A leucine in a loop of the acyl-CoA thioester hydrolase from Algoriphagus lay where the helix and third strand of a 63-residue minibinder both met the enzyme. Every structure and outcome described here was computed, and none was measured.

Target sequence: MKYIEDVILVNIRFSEVDSLGIVWHGNYLKFFEDGRESLGLKYGMSYHDLYDNKLILPIVETNLKFKSVLKFGHVARLVTQLQFSKAAKVIYKYTVYNETTGKLAAVGETTQVFVNEEMELQLITPPVFEDWKAKQIWLEK

Starting binder sequence: GLEDYDREAYDEGLDGLDDNGYELVEILEAEIDRDGNARLRIRARDEDGIVDLRVSFPLRRRR

Predicted structure:
């Protein structure tokens, strides 16, 4: 499988935890959003680039598996990988390490599709996005 | 109508349904806009059941 990736560090804030000091599971979606934007900035397809090219990419599926906790004061290391796909989909895989404890905290995946301004599903990847994909140096595992 | 457009472009567009996890059940409405895009309202099946959705894809005029 081919991918490109980016890595960010997340300092867990008091506002992101429950009464036990454990990260509320919904905040992982915000971490993932930060990961996608960071990856986009690195490779030249940030949210501003998407906007400028009229690319509308709603998320249609999210999957999360929780392995260990992140707590207030912990540092998480988020690895975000954009998967190569020939389909009109944008698939990211996420790995969250608790950098403070050395444990795997979570793994996730999101799937986005392309829509136009009328919210009609685009069955073919927009050419500007295809051209961008063709310029990247994809890693293999 | 559709006879003015490349069949291969139409077939490529519809292949996108399978890639998105949909099986076409029925085309409910269809039009071609000024820019040469097919715009369809379709009934499709996914793993969760039957859904109606709006889809779009570009066409090409016949040579």
């Amino acid at each position: 499988m081919k991918y490109i990736e980016d890595v960010i560090l997340v300092n867990i804030r008091f506002s992101e935890v429950d009464s036990l000091g454990i990260v509320w599971h919904g905040n992982y979606l915000k971490f993932f959003e930060d990961g996608r934007e960071s990856l986009g900035l690195k490779y030249g397809m940030s949210y501003h680039d998407l906007y400028d090219n009229k690319l509308i990419l709603p998320i249609v599926e999210t999957n999360l598996k929780f392995k260990s906790v992140l707590k207030f004061g912990h540092v998480a290391r988020l690895v975000t990988q954009l998967q190569f796909s020939k389909a009109a989909k944008v698939i990211y895989k996420y790995t969250v390490y608790n950098e403070t404890t050395g444990k795997l905290a979570a793994v996730g995946e999101t799937t986005q599709v392309f829509v136009n301004e009328e919210m009609e599903l685009q069955l073919i990847t927009p050419p500007v996005f295809e051209d961008w994909k063709a310029k990247q140096i994809w890693l293999e595992k | 109508g559709l006879e003015d457009y490349d069949r291969e472009a139409y077939d490529e567009g519809l292949d996108g349904l399978d890639d998105n996890g949909y099986e076409l059940v029925e085309i409910l409405e269809a039009e071609i806009d000024r820019d040469g895009n097919a715009r369809l309202r379709i009934r499709a099946r996914d793993e969760d059941g039957i859904v109606d959705l709006r889809v779009s894809f570009p066409l090409r005029r016949r040579r």

That leucine, L123, belonged to a site made entirely of loops. The binder's third strand formed backbone hydrogen bonds from R54 to target L121 and from S56 to target L121 and L123. Its helix reached across to target A87 and K89, and its second strand supplied a salt bridge to target E120. Each step made one swap in the working design, the best sequence up to that point.

The first step, L17K, replaced a leucine of the binder's helix that rested against target L123. Carrying L17K, the design was predicted to be a weaker binder than the starting sequence. The variant could not be placed reliably on the target, so its contacts were unknown. A charged side chain was presumably a poor partner for the nonpolar L123, and the leucine stayed.

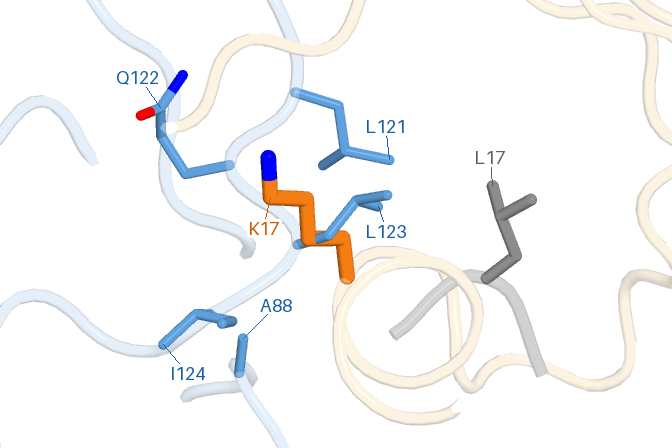
L17K laid onto the earlier design's pose, with the old side chain in gray, the new one in orange, and target A88, L121, Q122, L123 and I124 in blue. These views use one predicted model apiece and draw its polar contacts as dashes; only those that persist from model to model count as bonds in the text.

L17F exchanged the same leucine, the neighbor of target L123, for an aromatic residue. Should this swap be made, the prediction ran, recognition of the target would deteriorate sharply. Again no trustworthy binding arrangement emerged. Since phenylalanine is also nonpolar, the position seemed to require the size and shape of leucine as well as its hydrophobicity, and L17 was retained.

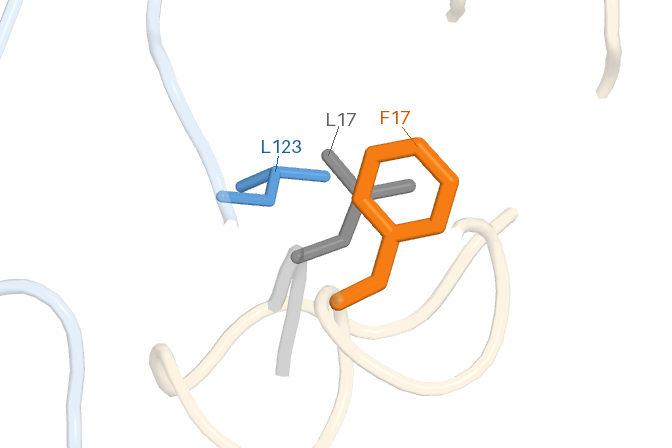
L17F in the binder's helix, shown with target L123.

Further along the helix, N20F replaced an asparagine that lay against target K89 and L121. Introduced into the binder, N20F gave an improved predicted affinity. The phenylalanine kept those neighbors and also reached target A88, V113 and L123, while binder R39 settled against its salt-bridge partner, target E120. The ring probably filled a largely nonpolar hollow that the small, polar amide had left partly empty. N20F entered the working design.

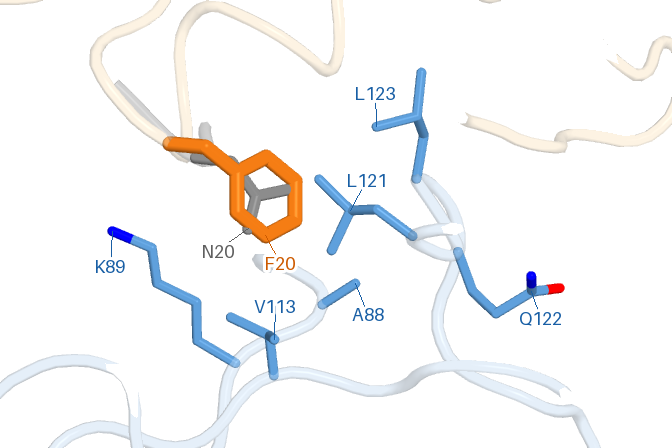
N20F among target A88, K89, V113, L121, Q122 and L123.

On the binder's third strand, V55M altered a valine in contact with target L121 and L123. The computed outcome was a large loss of binding. Methionine touched the same leucines, but binder S56 lost its backbone hydrogen bond to target L123 while gaining a hydrogen bond to target Q122, and binder R39 lost its packing against target E120. The longer side chain may have nudged the strand away from the loop. The swap was discarded.

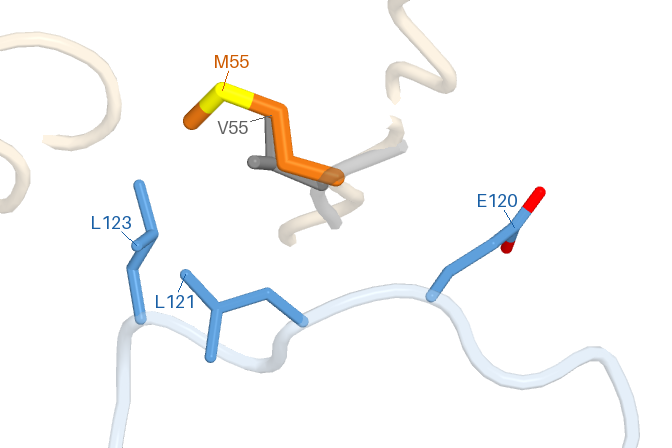
V55M beside target E120, L121 and L123.

V55L put leucine in place of that same valine, next to target L121 and L123. Per the model, it probably left recognition of the target intact. Leucine preserved these contacts, and binder S56 again bonded to target Q122, this time without giving up its backbone bond to L123. This suggested that a branched aliphatic residue could fit without disturbing the strand pairing. With no clear gain, the working design kept V55.

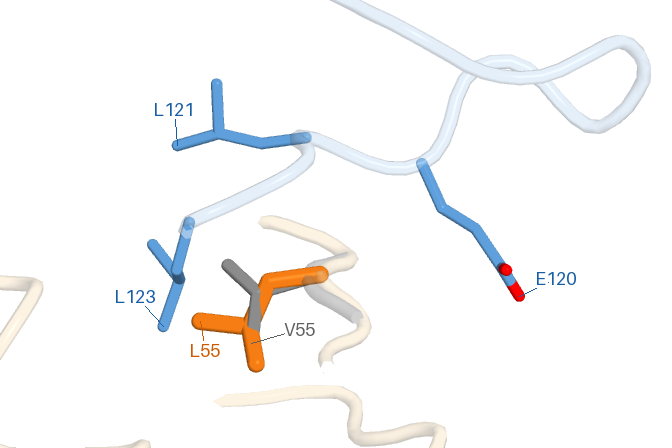
V55L beside target E120, L121 and L123.

F20V shortened the binder side chain that lay among target A88, K89, V113, L121 and L123. It seemed from the prediction that this swap, placed in the working design, was unfavorable to binding. Valine reached only A88. Elsewhere, binder Y22 met target L121, and binder S56 touched target E120 and hydrogen-bonded to Q122, but these additions apparently could not compensate for the vacated hollow. F20 remained.

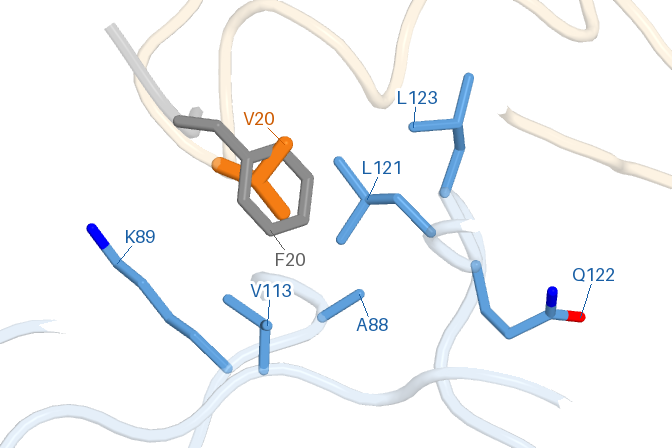
F20V with target A88, K89, V113, L121, Q122 and L123.

F20W offered the same group of target residues a double ring in place of the phenylalanine. Carrying F20W, the binder was expected to bind far more weakly than the working design. The calculation found no dependable placement for it, leaving no contacts to inspect. Tryptophan was plausibly too large for a space that valine had been too small to fill, and it was not taken forward.

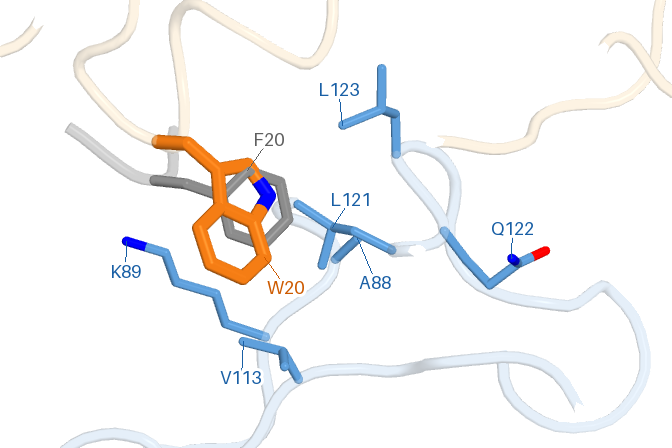
F20W with target A88, K89, V113, L121, Q122 and L123.

A30E changed an alanine on the binder's first strand that had no lasting contact with the target. Should A30E be made, recognition of the target was predicted to improve. The glutamate made no consistent contact either, so the interface did not explain the gain. An effect on the binder's own fold or overall charge was possible, though only a conjecture. A30E joined N20F in the working design.

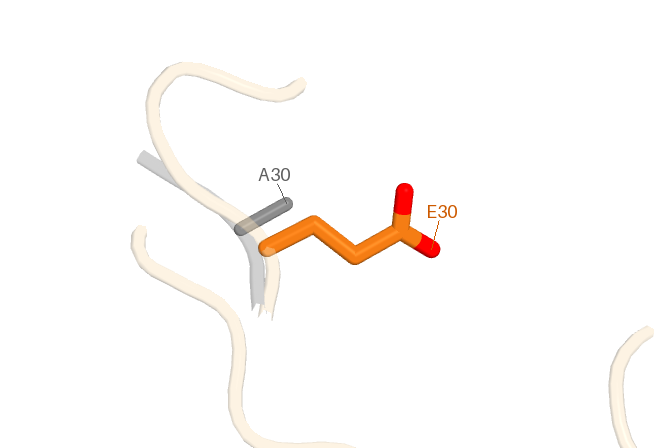
A30E on the binder's first strand, with no target residue near enough to be drawn.

On the binder's second strand, R39Y replaced the arginine that lay against target E120 and formed a salt bridge with it. Once introduced, the swap compromised the modelled affinity. Tyrosine only grazed target N116 and E120. The likely cost was the loss of the charge pair and its accompanying packing, which a stiffer, neutral side chain could not reproduce. The arginine was kept.

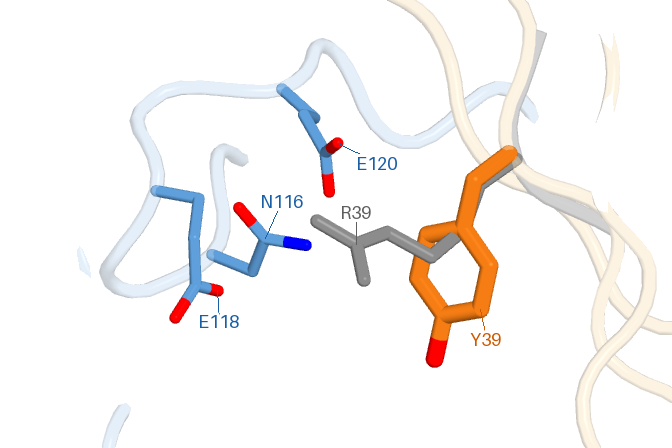
R39Y near target N116, E118 and E120.

L14I substituted an isomer for a leucine of the binder's helix that just brushed target L123. The predicted outcome was no real change in binding. Isoleucine had no persistent contact with the target, which implied that the original glancing touch had contributed little. The working design continued with L14.

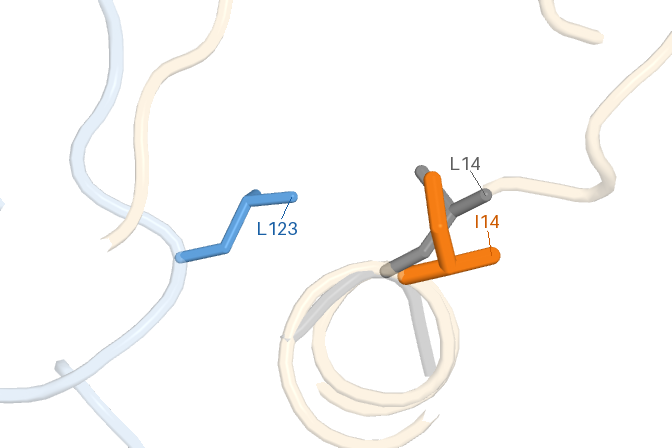
L14I in the binder's helix, shown with target L123.

F57Y added a hydroxyl to a ring on the binder's third strand that leaned on target L123. According to the model, recognition of the target was probably unaffected. Tyrosine met L123 as phenylalanine had, so the shared ring appeared to supply the contact while the hydroxyl was accommodated at little cost. F57 was left in place.

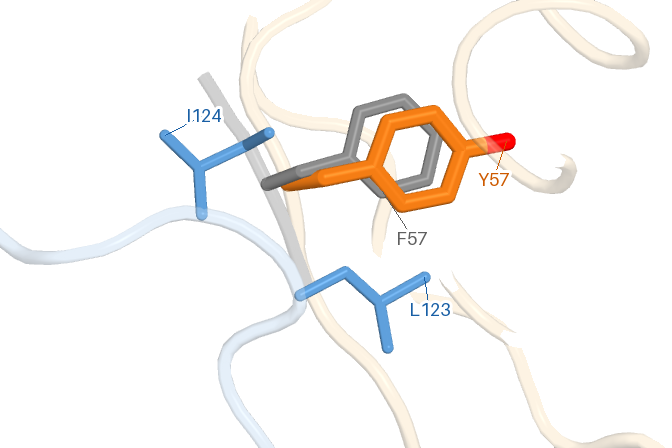
F57Y alongside target L123 and I124.

S56A removed the hydroxyl from the binder serine whose backbone paired with target L121 and L123. In the working design, this swap seemed inconsequential for computed binding. Alanine made the same hydrogen bonds, which use main-chain atoms, and that was probably why the hydroxyl was dispensable. The serine was carried on.

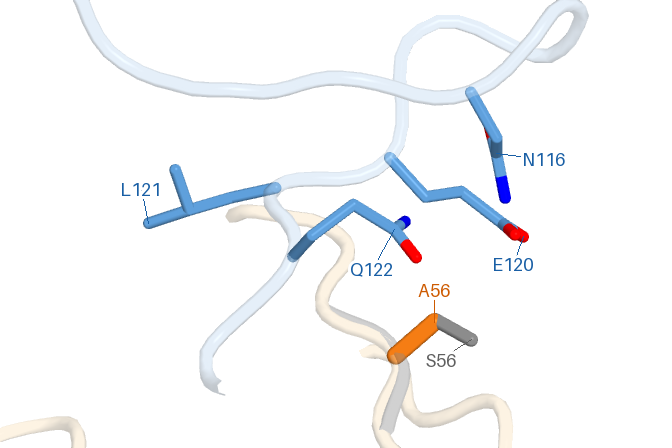
S56A with target N116, E120, L121 and Q122.

F20Y added a hydroxyl to the binder ring seated among target A88, K89, V113, L121 and L123. Carrying F20Y, the variant was predicted to be a much weaker binder than the working design. Tyrosine still lay against K89, V113, L121 and L123, and now hydrogen-bonded to the backbone of A88. That bond may not have repaid the cost of stripping water from the hydroxyl and fitting it into a snug, nonpolar space. Phenylalanine was retained.

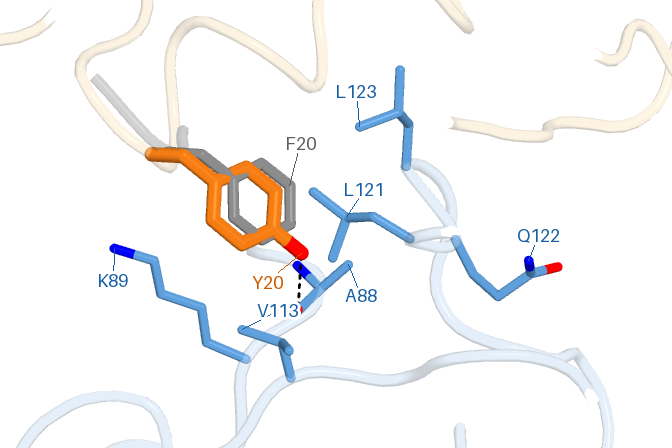
F20Y among target A88, K89, V113, L121, Q122 and L123.

G16A gave a methyl group to a glycine of the binder's helix that only skimmed target L123. With this swap made, recognition of the target was expected to improve. The alanine packed against L123, extending the nonpolar surface around that leucine. Alanine also favors helices more than glycine does, so a steadier helix may have contributed. G16A was adopted alongside N20F/A30E.

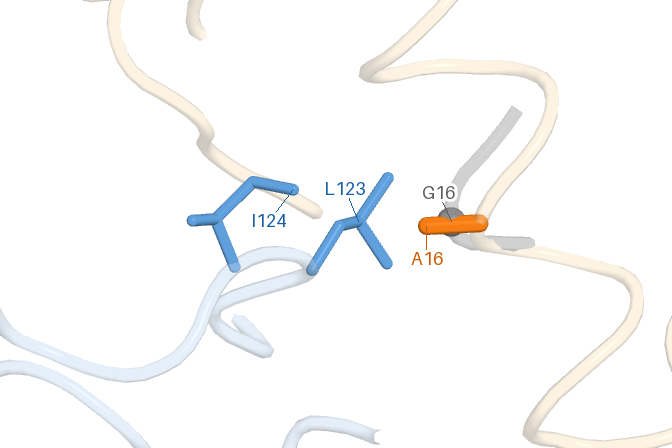
G16A next to target L123 and I124.

P58N replaced the proline on the binder's third strand that sat against target I124. Introduced into the binder, it gave a severely compromised predicted affinity. Asparagine held no stable contact with the target, although binder S56 gained packing on target E120 and hydrogen bonds to E120 and Q122. The proline probably mattered both as a nonpolar partner for I124 and as a restraint on the backbone, and it was kept.

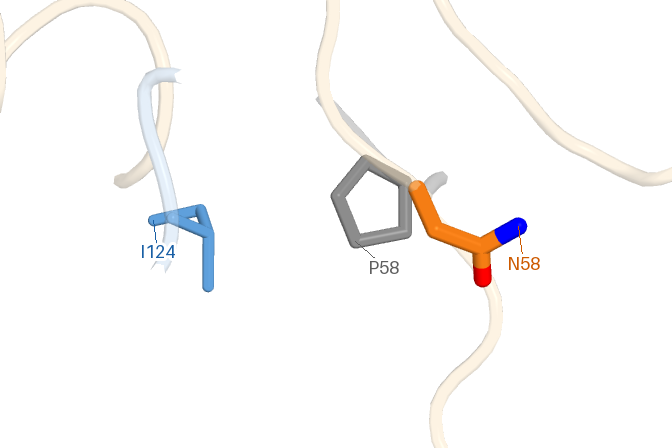
P58N shown with target I124.

In the binder's helix, D19F exchanged an aspartate that touched target A87 and made a backbone hydrogen bond with target K89. The modelled outcome was a large loss of binding. Phenylalanine preserved both interactions, so the contacts did not account for the result. The aspartate's charge may have complemented the nearby lysine, or the position may have been too exposed for a large nonpolar ring. D19 stayed.

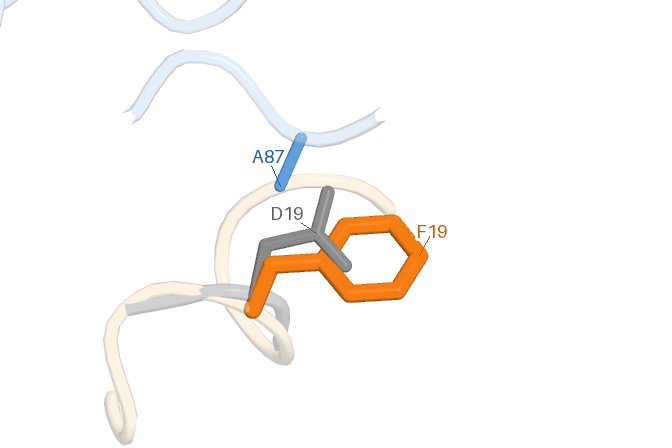
D19F shown with target A87.

The best design overall was therefore G16A/N20F/A30E. It was predicted to bind far better than the starting sequence, and its interface was modelled with confidence.

Final binder sequence: GLEDYDREAYDEGLDALDDFGYELVEILEEEIDRDGNARLRIRARDEDGIVDLRVSFPLRRRR

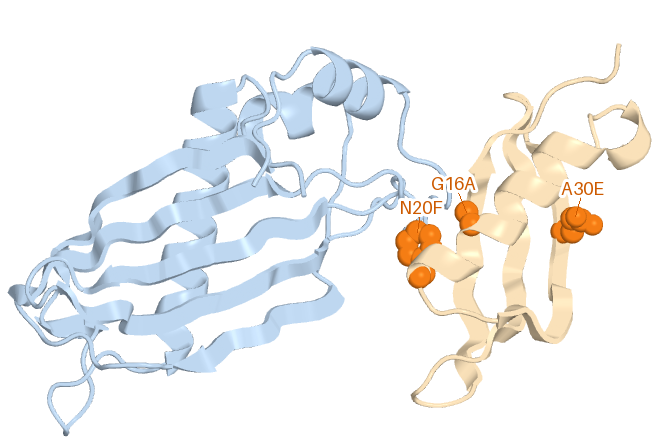
The whole final complex, with the target in pale blue, the binder in pale orange, and the side chains of G16A/N20F/A30E as orange spheres.

Taken together, the predictions favored a binder that paired a strand with the target's loop and surrounded target L121 and L123 with closely fitted nonpolar side chains. On the binder's helix, this meant alanine at 16, leucine at 17 and phenylalanine at 20, where the ring also reached target A88, K89 and V113. On the third strand, it meant intact backbone bonds from 54 and 56, valine or leucine at 55, serine or alanine at 56, phenylalanine or tyrosine at 57, and proline at 58 against target I124. Around this core, the preferred binder residues were arginine at 39, opposite target E120, and, for reasons the contacts left open, aspartate at 19 and glutamate at 30.

The binder residues that the predictions disfavored were lysine or phenylalanine at 17, a smaller, bulkier or hydroxyl-bearing side chain at 20, methionine at 55, asparagine at 58, and the aromatic replacements tried for the charges at 19 and 39. Neither extra hydrophobic bulk nor an extra hydrogen bond was sufficient in itself to improve predicted binding, which appeared to depend on matching each side chain to the space available while preserving the backbone pairing.